Substitutions in a nanobody against the flagellar assembly factor FliW

The target is flagellar assembly factor FliW from Proteinivorax: MEAAQKIREQTIINFPKGLLGFEHLKEYIILEEPGSEGIFYWLQSCQESTVEFLVTRPQLFVNYKVNVELEQLEDIGVTKPDQVETLSIVNLPQDITKATVNLRAPVIINHQTLQGKQLVLNDEKLSIKYPLYKKELK

The starting nanobody, numbered sequentially along its chain, was: QVQLQESGGGLVQAGGSLRLSCAASGSFTLPSFLGWYRQAPGKQRELVAVIFARSTSYADSVKGRFTISRDNAKNTVYLQMDSLRPEDTAVYYCNANRTLDHDDNYWGQGTQVTVSS

Co-folded model of the target and the binder:
């Protein structure tokens, strides 16, 4: 596994339209999951600290190619690709070996403007429940 | 060079308790996914417990009796084993990995737990 460059911790990201289901919460702090070496982060609401989302970088697990028009990212100030970090929300059930990643609704963050948004992609090939644990037991 | 070292095994009577510890050598920080496995003679190695973030999972045979925990300040993962039974007799192995991907993981050498009736 190759670790990607770490996201700067304790950075506050503004989501002008919030996240799906939590649209009233606009500000999130990024916290690295201890020991994850830049693989897992928490987005924790600055307004309601019990609301938090475990996220990861989907390109660590799949060849993640998303067709997003630049117009969809203008509202968070994106003008060039190197401004963008793409994260996917992890669903972490009681049985950790069944953890999944939602590849269809990425969270996009602009590192320079410190703004982000969540997109719902119109590509049915992207799994909402992509498994983190892929080894088939025999 | 990363080495995981288990400790805390031994001989105990049925109904008793043991606490296993696993620490990494050197400056290695334990990764996010930590687990305990066990292998009895003549059996396949089986998952006992796993911890990631605030979530844990246990084999059915140990639920309610065993507790996995971690102490990030001590860079250590623990297995508290209560109400021990003879069928818990096995070599217990610490496992650590950055993902649930089998190929990116680290194993300890094991510690023997023996539960007598």

None of these binders was made or tested, and all structures and binding effects are computed predictions.

Variant 1. Phe52→His and Ser57→Asn changed the binder's CDR2. Phe52 had rested against the target's Glu33, Phe40, Leu54, Leu92 and Ile96, while Ser57 only grazed Asp95 and Ile96. Following these substitutions, the binder was predicted to bind far less tightly than the starting design. It could not be placed reliably on the target. Histidine is smaller and more polar than phenylalanine and may suit this mostly hydrophobic patch poorly, though the pair did not isolate its effect.

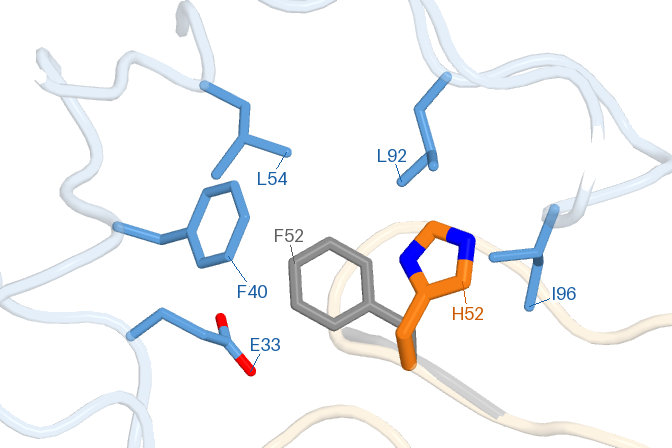
Phe52→His overlaid on the earlier pose near target Glu33, Phe40, Leu54, Leu92 and Ile96, with the old side chain gray, the new one orange and target residues blue. Throughout, dashed lines are the polar contacts of just the one model drawn; a bond that most other predictions lack is treated as absent in the text.

Variant 2. Phe52→Gln replaced the same ring, and Ala53→Asp altered a neighbor in light contact with the target's Glu33, Trp42 and Leu92. Incorporating both was predicted to reduce affinity sharply. No dependable complex emerged. Glutamine offers little hydrophobic surface, and an aspartate near Glu33 could add charge repulsion.

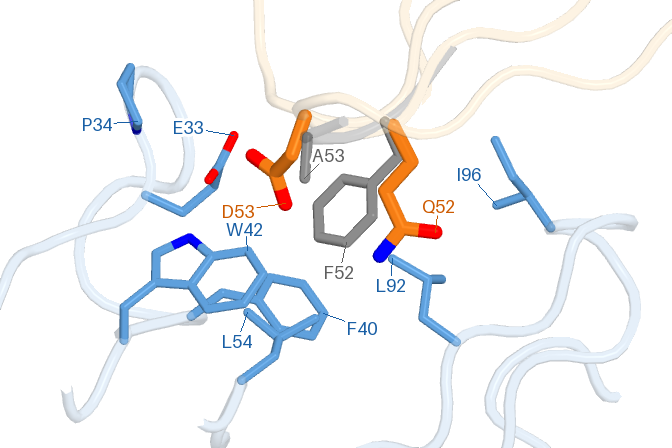
Phe52→Gln and Ala53→Asp overlaid on the earlier pose, near target Glu33, Phe40, Trp42, Leu54, Leu92 and Ile96.

Variant 3. Ser55→Ile and Thr56→Asn were also in CDR2, where Ser55 lay against the target's Leu92 and Ile96, and Thr56 brushed Gln94 and Ile96. Against the best design so far, the pair likely lost on predicted binding. Its position on the target was uncertain. Isoleucine might seem a match for hydrophobic neighbors, but either substitution could have disturbed the shape of the loop.

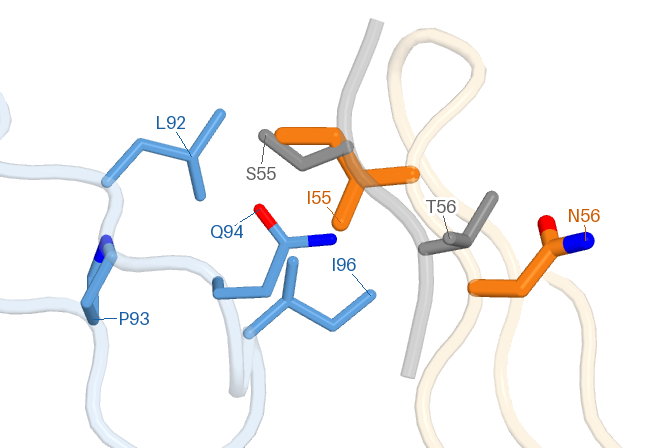
Ser55→Ile and Thr56→Asn beside target Leu92, Pro93, Gln94 and Ile96.

Variant 4. Ser32→Ile in CDR1 accompanied Phe52→Tyr at the hydrophobic patch. Ser32 had touched the target's Ser36 and hydrogen-bonded to the backbone of Pro34 and Ser36. With both, the modelled binder appeared to bind much less tightly. No reliable pose was found. Isoleucine cannot make serine's side-chain hydrogen bonds, and tyrosine may have pushed a hydroxyl into nonpolar surroundings.

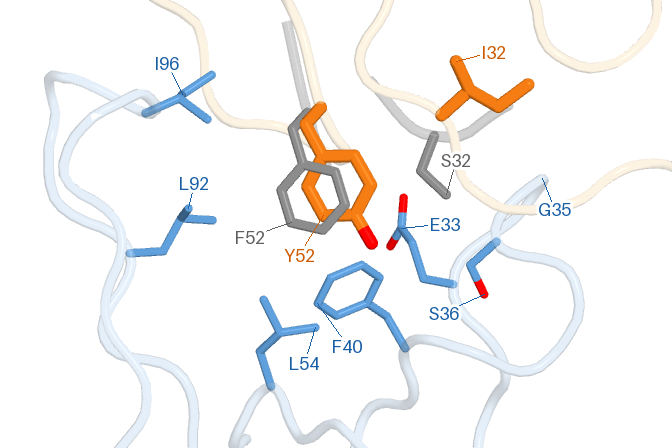
Phe52→Tyr and Ser32→Ile overlaid on the earlier pose, near target Glu33, Ser36, Phe40, Leu54, Leu92 and Ile96.

Variant 5. Val50→Leu enlarged a CDR2 residue resting on the target's Ile96, and Phe52→His again replaced the ring beside Phe40, Leu54 and Leu92. Following these substitutions, the binder was expected to bind less tightly. Its placement was unresolved. Every variant replacing Phe52 had now fared poorly, suggesting that the ring mattered, although each carried another substitution.

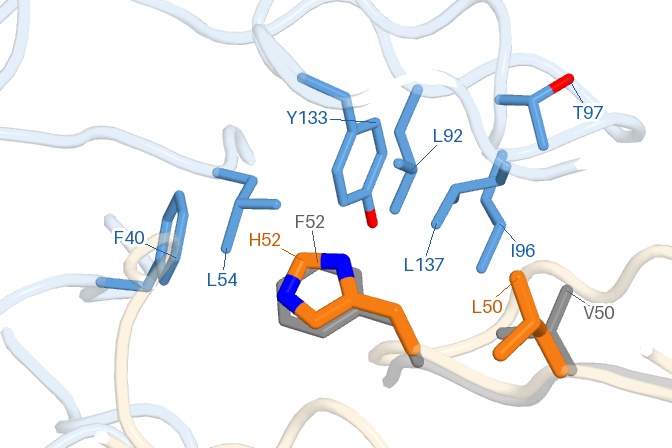
Phe52→His and Val50→Leu among target Phe40, Leu54, Leu92, Ile96 and Tyr133.

Variant 6. Val50→Phe changed the contact with the target's Ile96, while Arg54→Ile replaced a CDR2 residue that lay against Trp42 and formed a salt bridge with Glu52. Incorporating the pair greatly reduced predicted affinity. The model offered no trustworthy arrangement. Isoleucine cannot pair with a glutamate's charge, and phenylalanine may have been too large for valine's space.

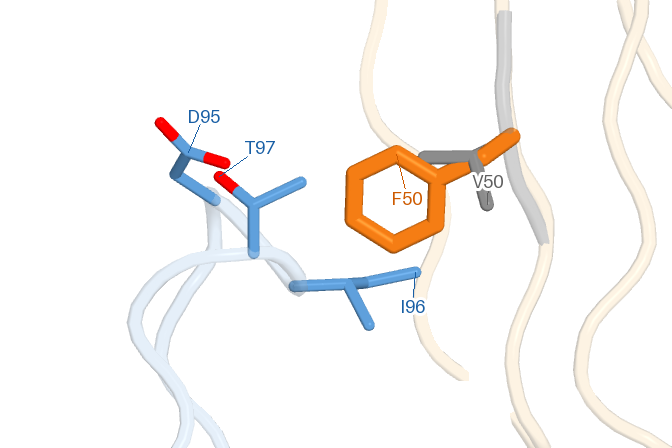
Val50→Phe overlaid on the earlier pose, near target Asp95, Ile96 and Thr97.

Variant 7. Ser57→Asn was tried alone, at the position that grazed the target's Asp95 and Ile96. Against the best design so far, still the starting one, it likely lost on computed binding. The complex was again poorly defined. Even a light contact may leave little room for a longer side chain, and this substitution could have contributed to the result of variant 1.

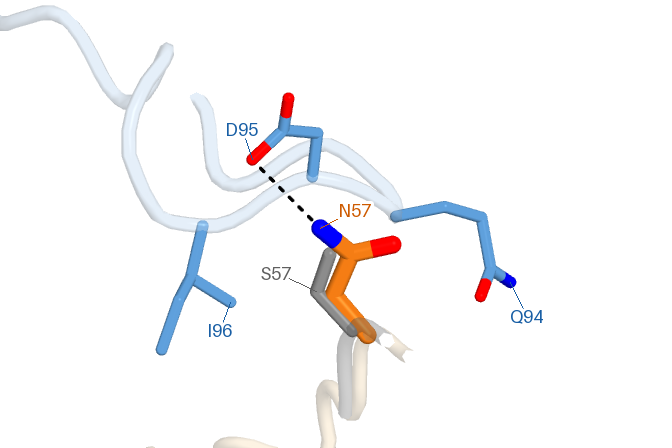
Ser57→Asn near target Gln94, Asp95 and Ile96.

Variant 8. Leu100→Ser shortened a CDR3 side chain that had leaned on the target's Ile96 and Tyr133. With this substitution, the modelled binder appeared to bind more tightly, and it became the best design so far. The pose shifted, leaving Ser100 lightly touching the target's Leu60, Phe61 and Lys134. The binder's Phe33 moved from Phe40 to Tyr133, and its framework Tyr37 gained a hydrogen bond to Tyr133. Its Ala53 took over from Phe52 against Glu33, and its Ser32 left Ser36. Since serine itself did little, removing the leucine probably let the whole binder settle differently.

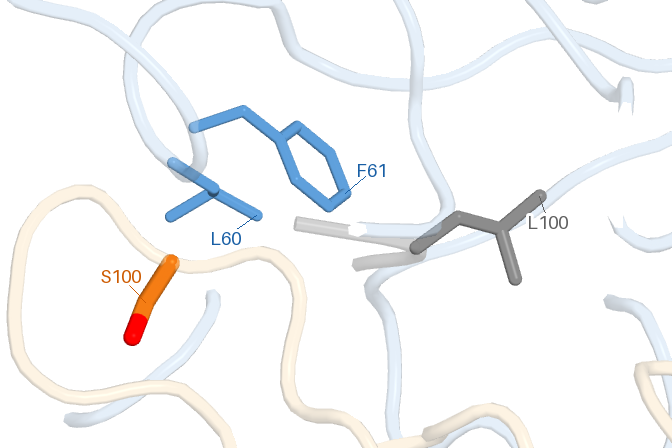
Leu100→Ser near target Leu60 and Phe61, with the old binder overlaid on the new pose.

Variant 9. Leu30→Val in CDR1 and Asp104→Asn in CDR3 were added to the Ser100 design. Leu30 skimmed the target's Ile39, and Asp104 lay against Lys134 in a salt bridge. Following both, the binder was predicted to bind about as tightly as before, and neither was kept. The new residues made no lasting target contact. The binder's Ser55 also left Ile96, and its Thr99 left Leu132. The salt bridge may have been worth little, as exposed ones often are.

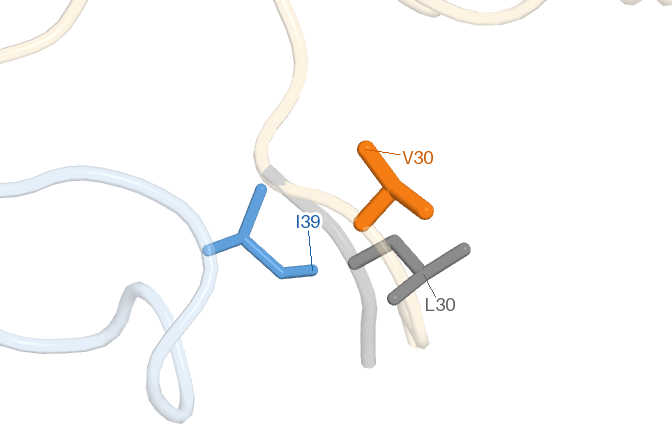
Leu30→Val near target Ile39.

Variant 10. Thr29→Arg in CDR1 was paired with Ser57→Val. In the current pose, Thr29 hydrogen-bonded to the target's Glu37, and Ser57 to the backbone of Gln94 and Ile96. Incorporating them was expected to reduce affinity severely. No convincing pose resulted. Although arginine could in principle pair with Glu37, valine has no hydroxyl to offer the target's backbone, a plausible part of the loss.

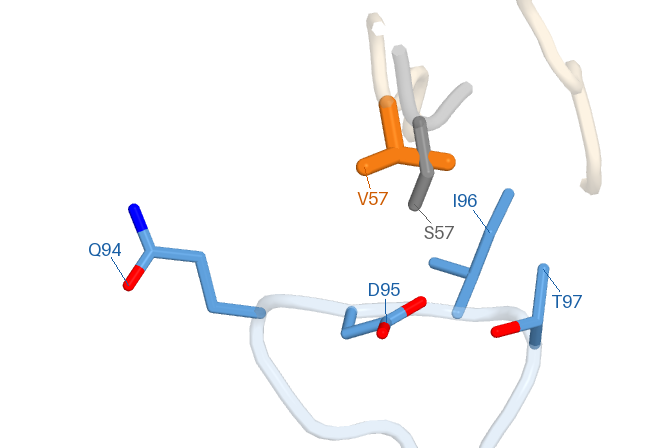
Ser57→Val beside target Gln94, Asp95, Ile96 and Thr97.

Variant 11. Phe52→Pro replaced the ring that now contacted the target's Phe40, Leu54 and Leu92, and Ser57→Trp replaced the serine bonded to the backbone of Gln94 and Ile96. Against the best design so far, this pair likely lost by a wide margin in predicted binding. Its placement was unreliable. Proline covers less surface and constrains the backbone, while tryptophan probably could not fit where serine had.

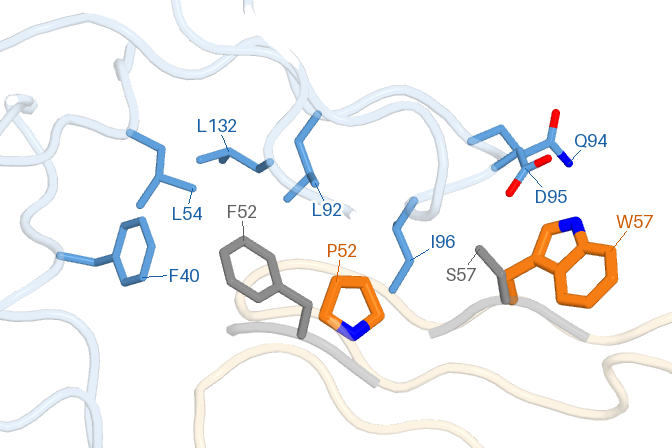
Phe52→Pro and Ser57→Trp overlaid on the earlier pose, near target Phe40, Leu54, Leu92, Gln94 and Ile96.

Variant 12. Ser55→Phe changed a residue touching the target's Ile96, and Ser57→Ala removed the hydroxyl bonded to the backbone of Gln94 and Ile96. With both, the binder appeared to bind less tightly in the prediction. Phe55 reached Leu92 as well as Ile96, and the binder's Pro31 gained contact with Phe61. However, Ala57 merely brushed Asp95 and Ile96, and the binder's Arg54 lost both Trp42 and its salt bridge with Glu52. The added hydrophobic contact apparently did not repay these losses.

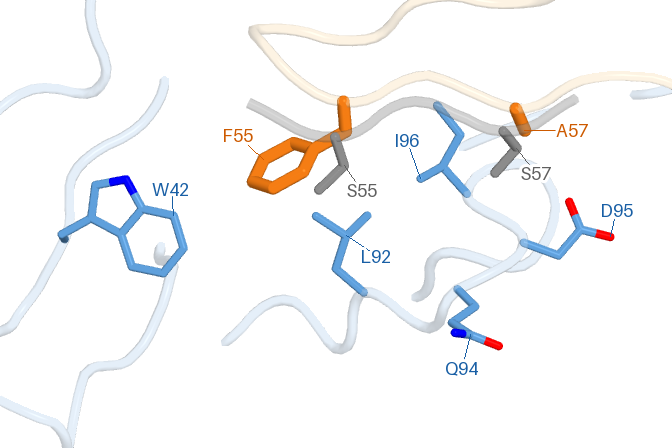
Ser55→Phe and Ser57→Ala near target Trp42, Leu92, Gln94, Asp95 and Ile96.

Variant 13. His102→Pro altered a CDR3 residue that had no persistent contact with the target. Following this substitution, the binder was predicted to bind about as tightly as the best design so far, which stayed unchanged. The backbone of Pro102 accepted a hydrogen bond from the target's Lys134. Such a bond needs no particular side chain, and here it brought no evident advantage.

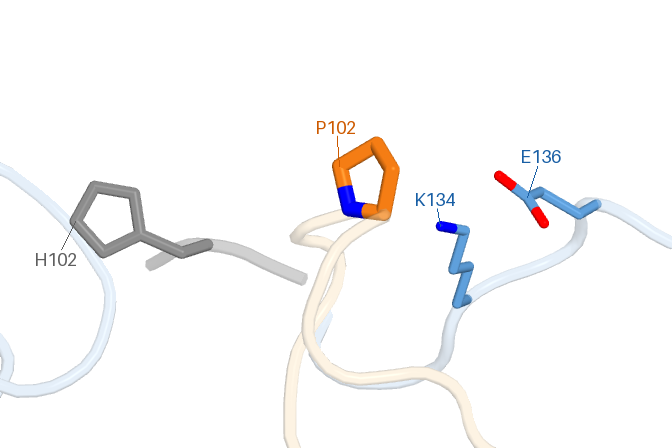
His102→Pro near target Lys134 and Glu136, with the old binder overlaid on the new pose.

Variant 14. Val50→Tyr was tried alone, at the binder position resting on the target's Ile96. Incorporating it cut predicted affinity steeply. The binder could not be positioned with confidence. Together with the leucine and phenylalanine variants, this suggested that the space beside Ile96 suits a compact side chain and cannot take much more bulk.

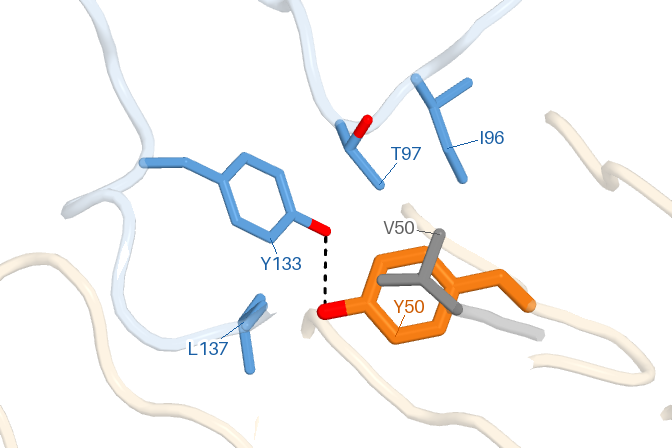
Val50→Tyr near target Ile96, Thr97, Tyr133 and Leu137.

Variant 15. Ser32→Asn changed a CDR1 residue that, since the pose shifted, had made no stable target contact. Against the best design so far, it likely won on predicted binding, and it was carried forward. Asn32 made no stable contact either, so the contacts did not explain the gain. An effect on the conformation of CDR1 was one possibility.

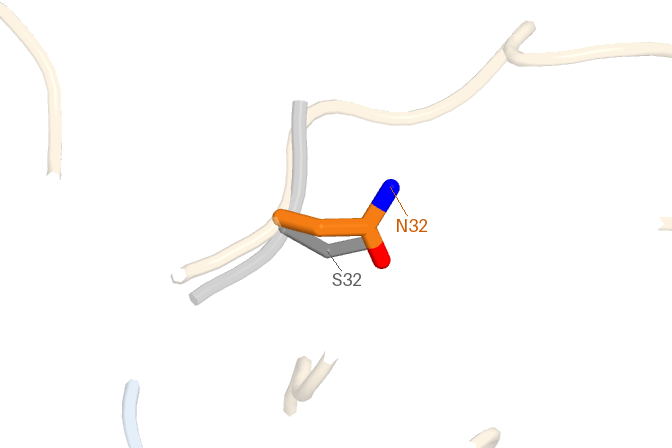
Ser32→Asn, with no target residue close enough to be drawn.

Variant 16. Thr29→Gly in CDR1 and Thr99→Val in CDR3 were made on the Asn32 design. Thr29 by then only grazed the target's Glu37 and Ile39. Thr99 lay against Tyr130 and Leu132, with a backbone-to-backbone hydrogen bond to Leu132 and another bond to the backbone of Lys134. With both substitutions, the modelled binder appeared to bind more tightly, and both were kept. Gly29 still brushed Glu37, while Val99 gave up the hydrogen bonds and nestled against Phe40, Phe61 and Leu132. Exchanging a hydroxyl for a methyl plausibly suited this nonpolar cluster, though glycine's flexibility may also have helped.

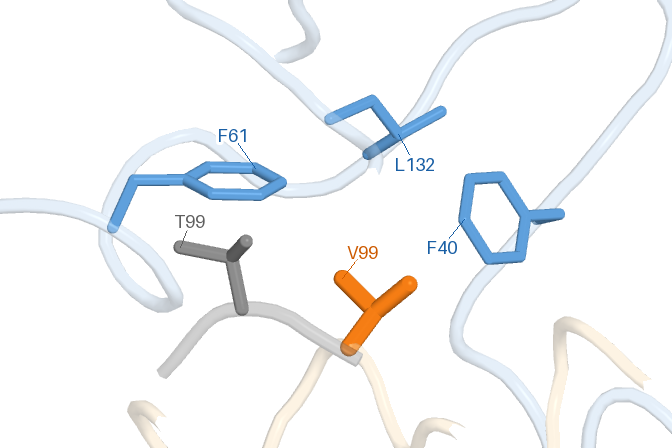
Thr99→Val near target Phe40, Phe61 and Leu132, with the old binder overlaid on the new pose.

Variant 17. Leu30→Asn in CDR1 was combined with Asn97→Gln in CDR3. Leu30 now lightly touched the target's Gly35, and Asn97 hydrogen-bonded to the backbone of Lys134. Following these substitutions, the binder was predicted to bind more tightly, and both were retained. Asn30 hydrogen-bonded to the backbone of Gly35, lay against Glu37 and bonded to it through its own backbone. Gln97 preserved the bond to Lys134 while adding close contact with Tyr133 and Lys134. An amide seemed to suit the polar loop, and the longer glutamine covered more surface, but their contributions were not separated.

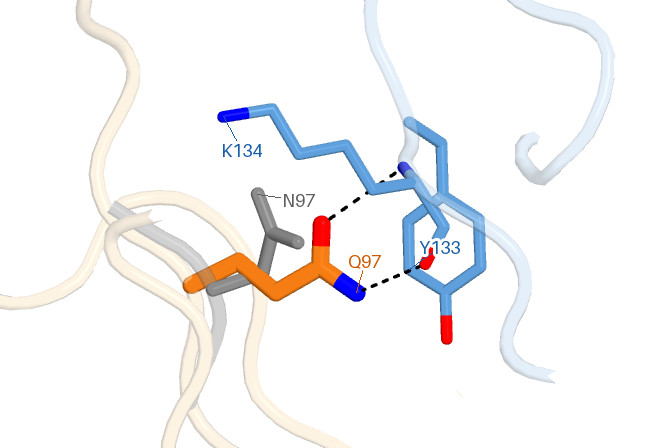
Asn97→Gln beside target Tyr133 and Lys134.

Variant 17 was the best design overall, with a confidently modelled interface and far better predicted binding than the start. It carried Thr29→Gly, Leu30→Asn, Ser32→Asn, Asn97→Gln, Thr99→Val and Leu100→Ser.

Its sequence was: QVQLQESGGGLVQAGGSLRLSCAASGSFGNPNFLGWYRQAPGKQRELVAVIFARSTSYADSVKGRFTISRDNAKNTVYLQMDSLRPEDTAVYYCNAQRVSDHDDNYWGQGTQVTVSS

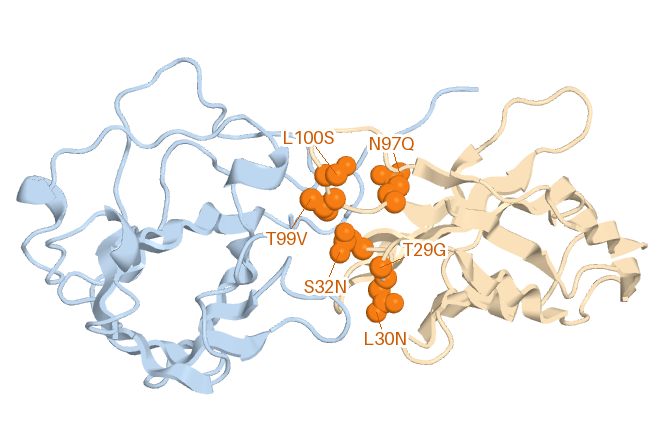
The final complex, with the target pale blue, the binder pale orange and side chains that differ from the start shown as orange spheres.

The predictions favor a hydrophobic center on the binder. Phe52 covered the target's Phe40, Leu54, Leu92 and Leu132, and Val99 met Phe40, Leu60, Phe61 and Leu132. The compact Val50 rested on Ile96, and Phe33 on Leu132 and Tyr133. Asn32 also reached Phe40 in the final model.

Around that center, they favor polar side chains matched to the target's backbone and charges. The binder's Ser57 bonded to the backbone of Gln94 and Ile96, Asn30 to that of Gly35, and Gln97 to that of Lys134, while its Tyr37 bonded to Tyr133. Salt bridges joined the binder's Arg54, Arg98 and Asp103 to the target's Glu52, Glu37 and Lys134, respectively, although the latter arginine and the aspartate were never varied.

The predictions argue against enlarging Val50, replacing Ser57 or restoring leucine at position 100, where the small serine did better. Less directly, since the evidence came from paired substitutions, they also discourage replacing Phe52, losing Arg54 or adding bulk at Ser55. No variant that altered CDR2 improved predicted binding, so they favor preserving that loop and refining CDR1 and CDR3.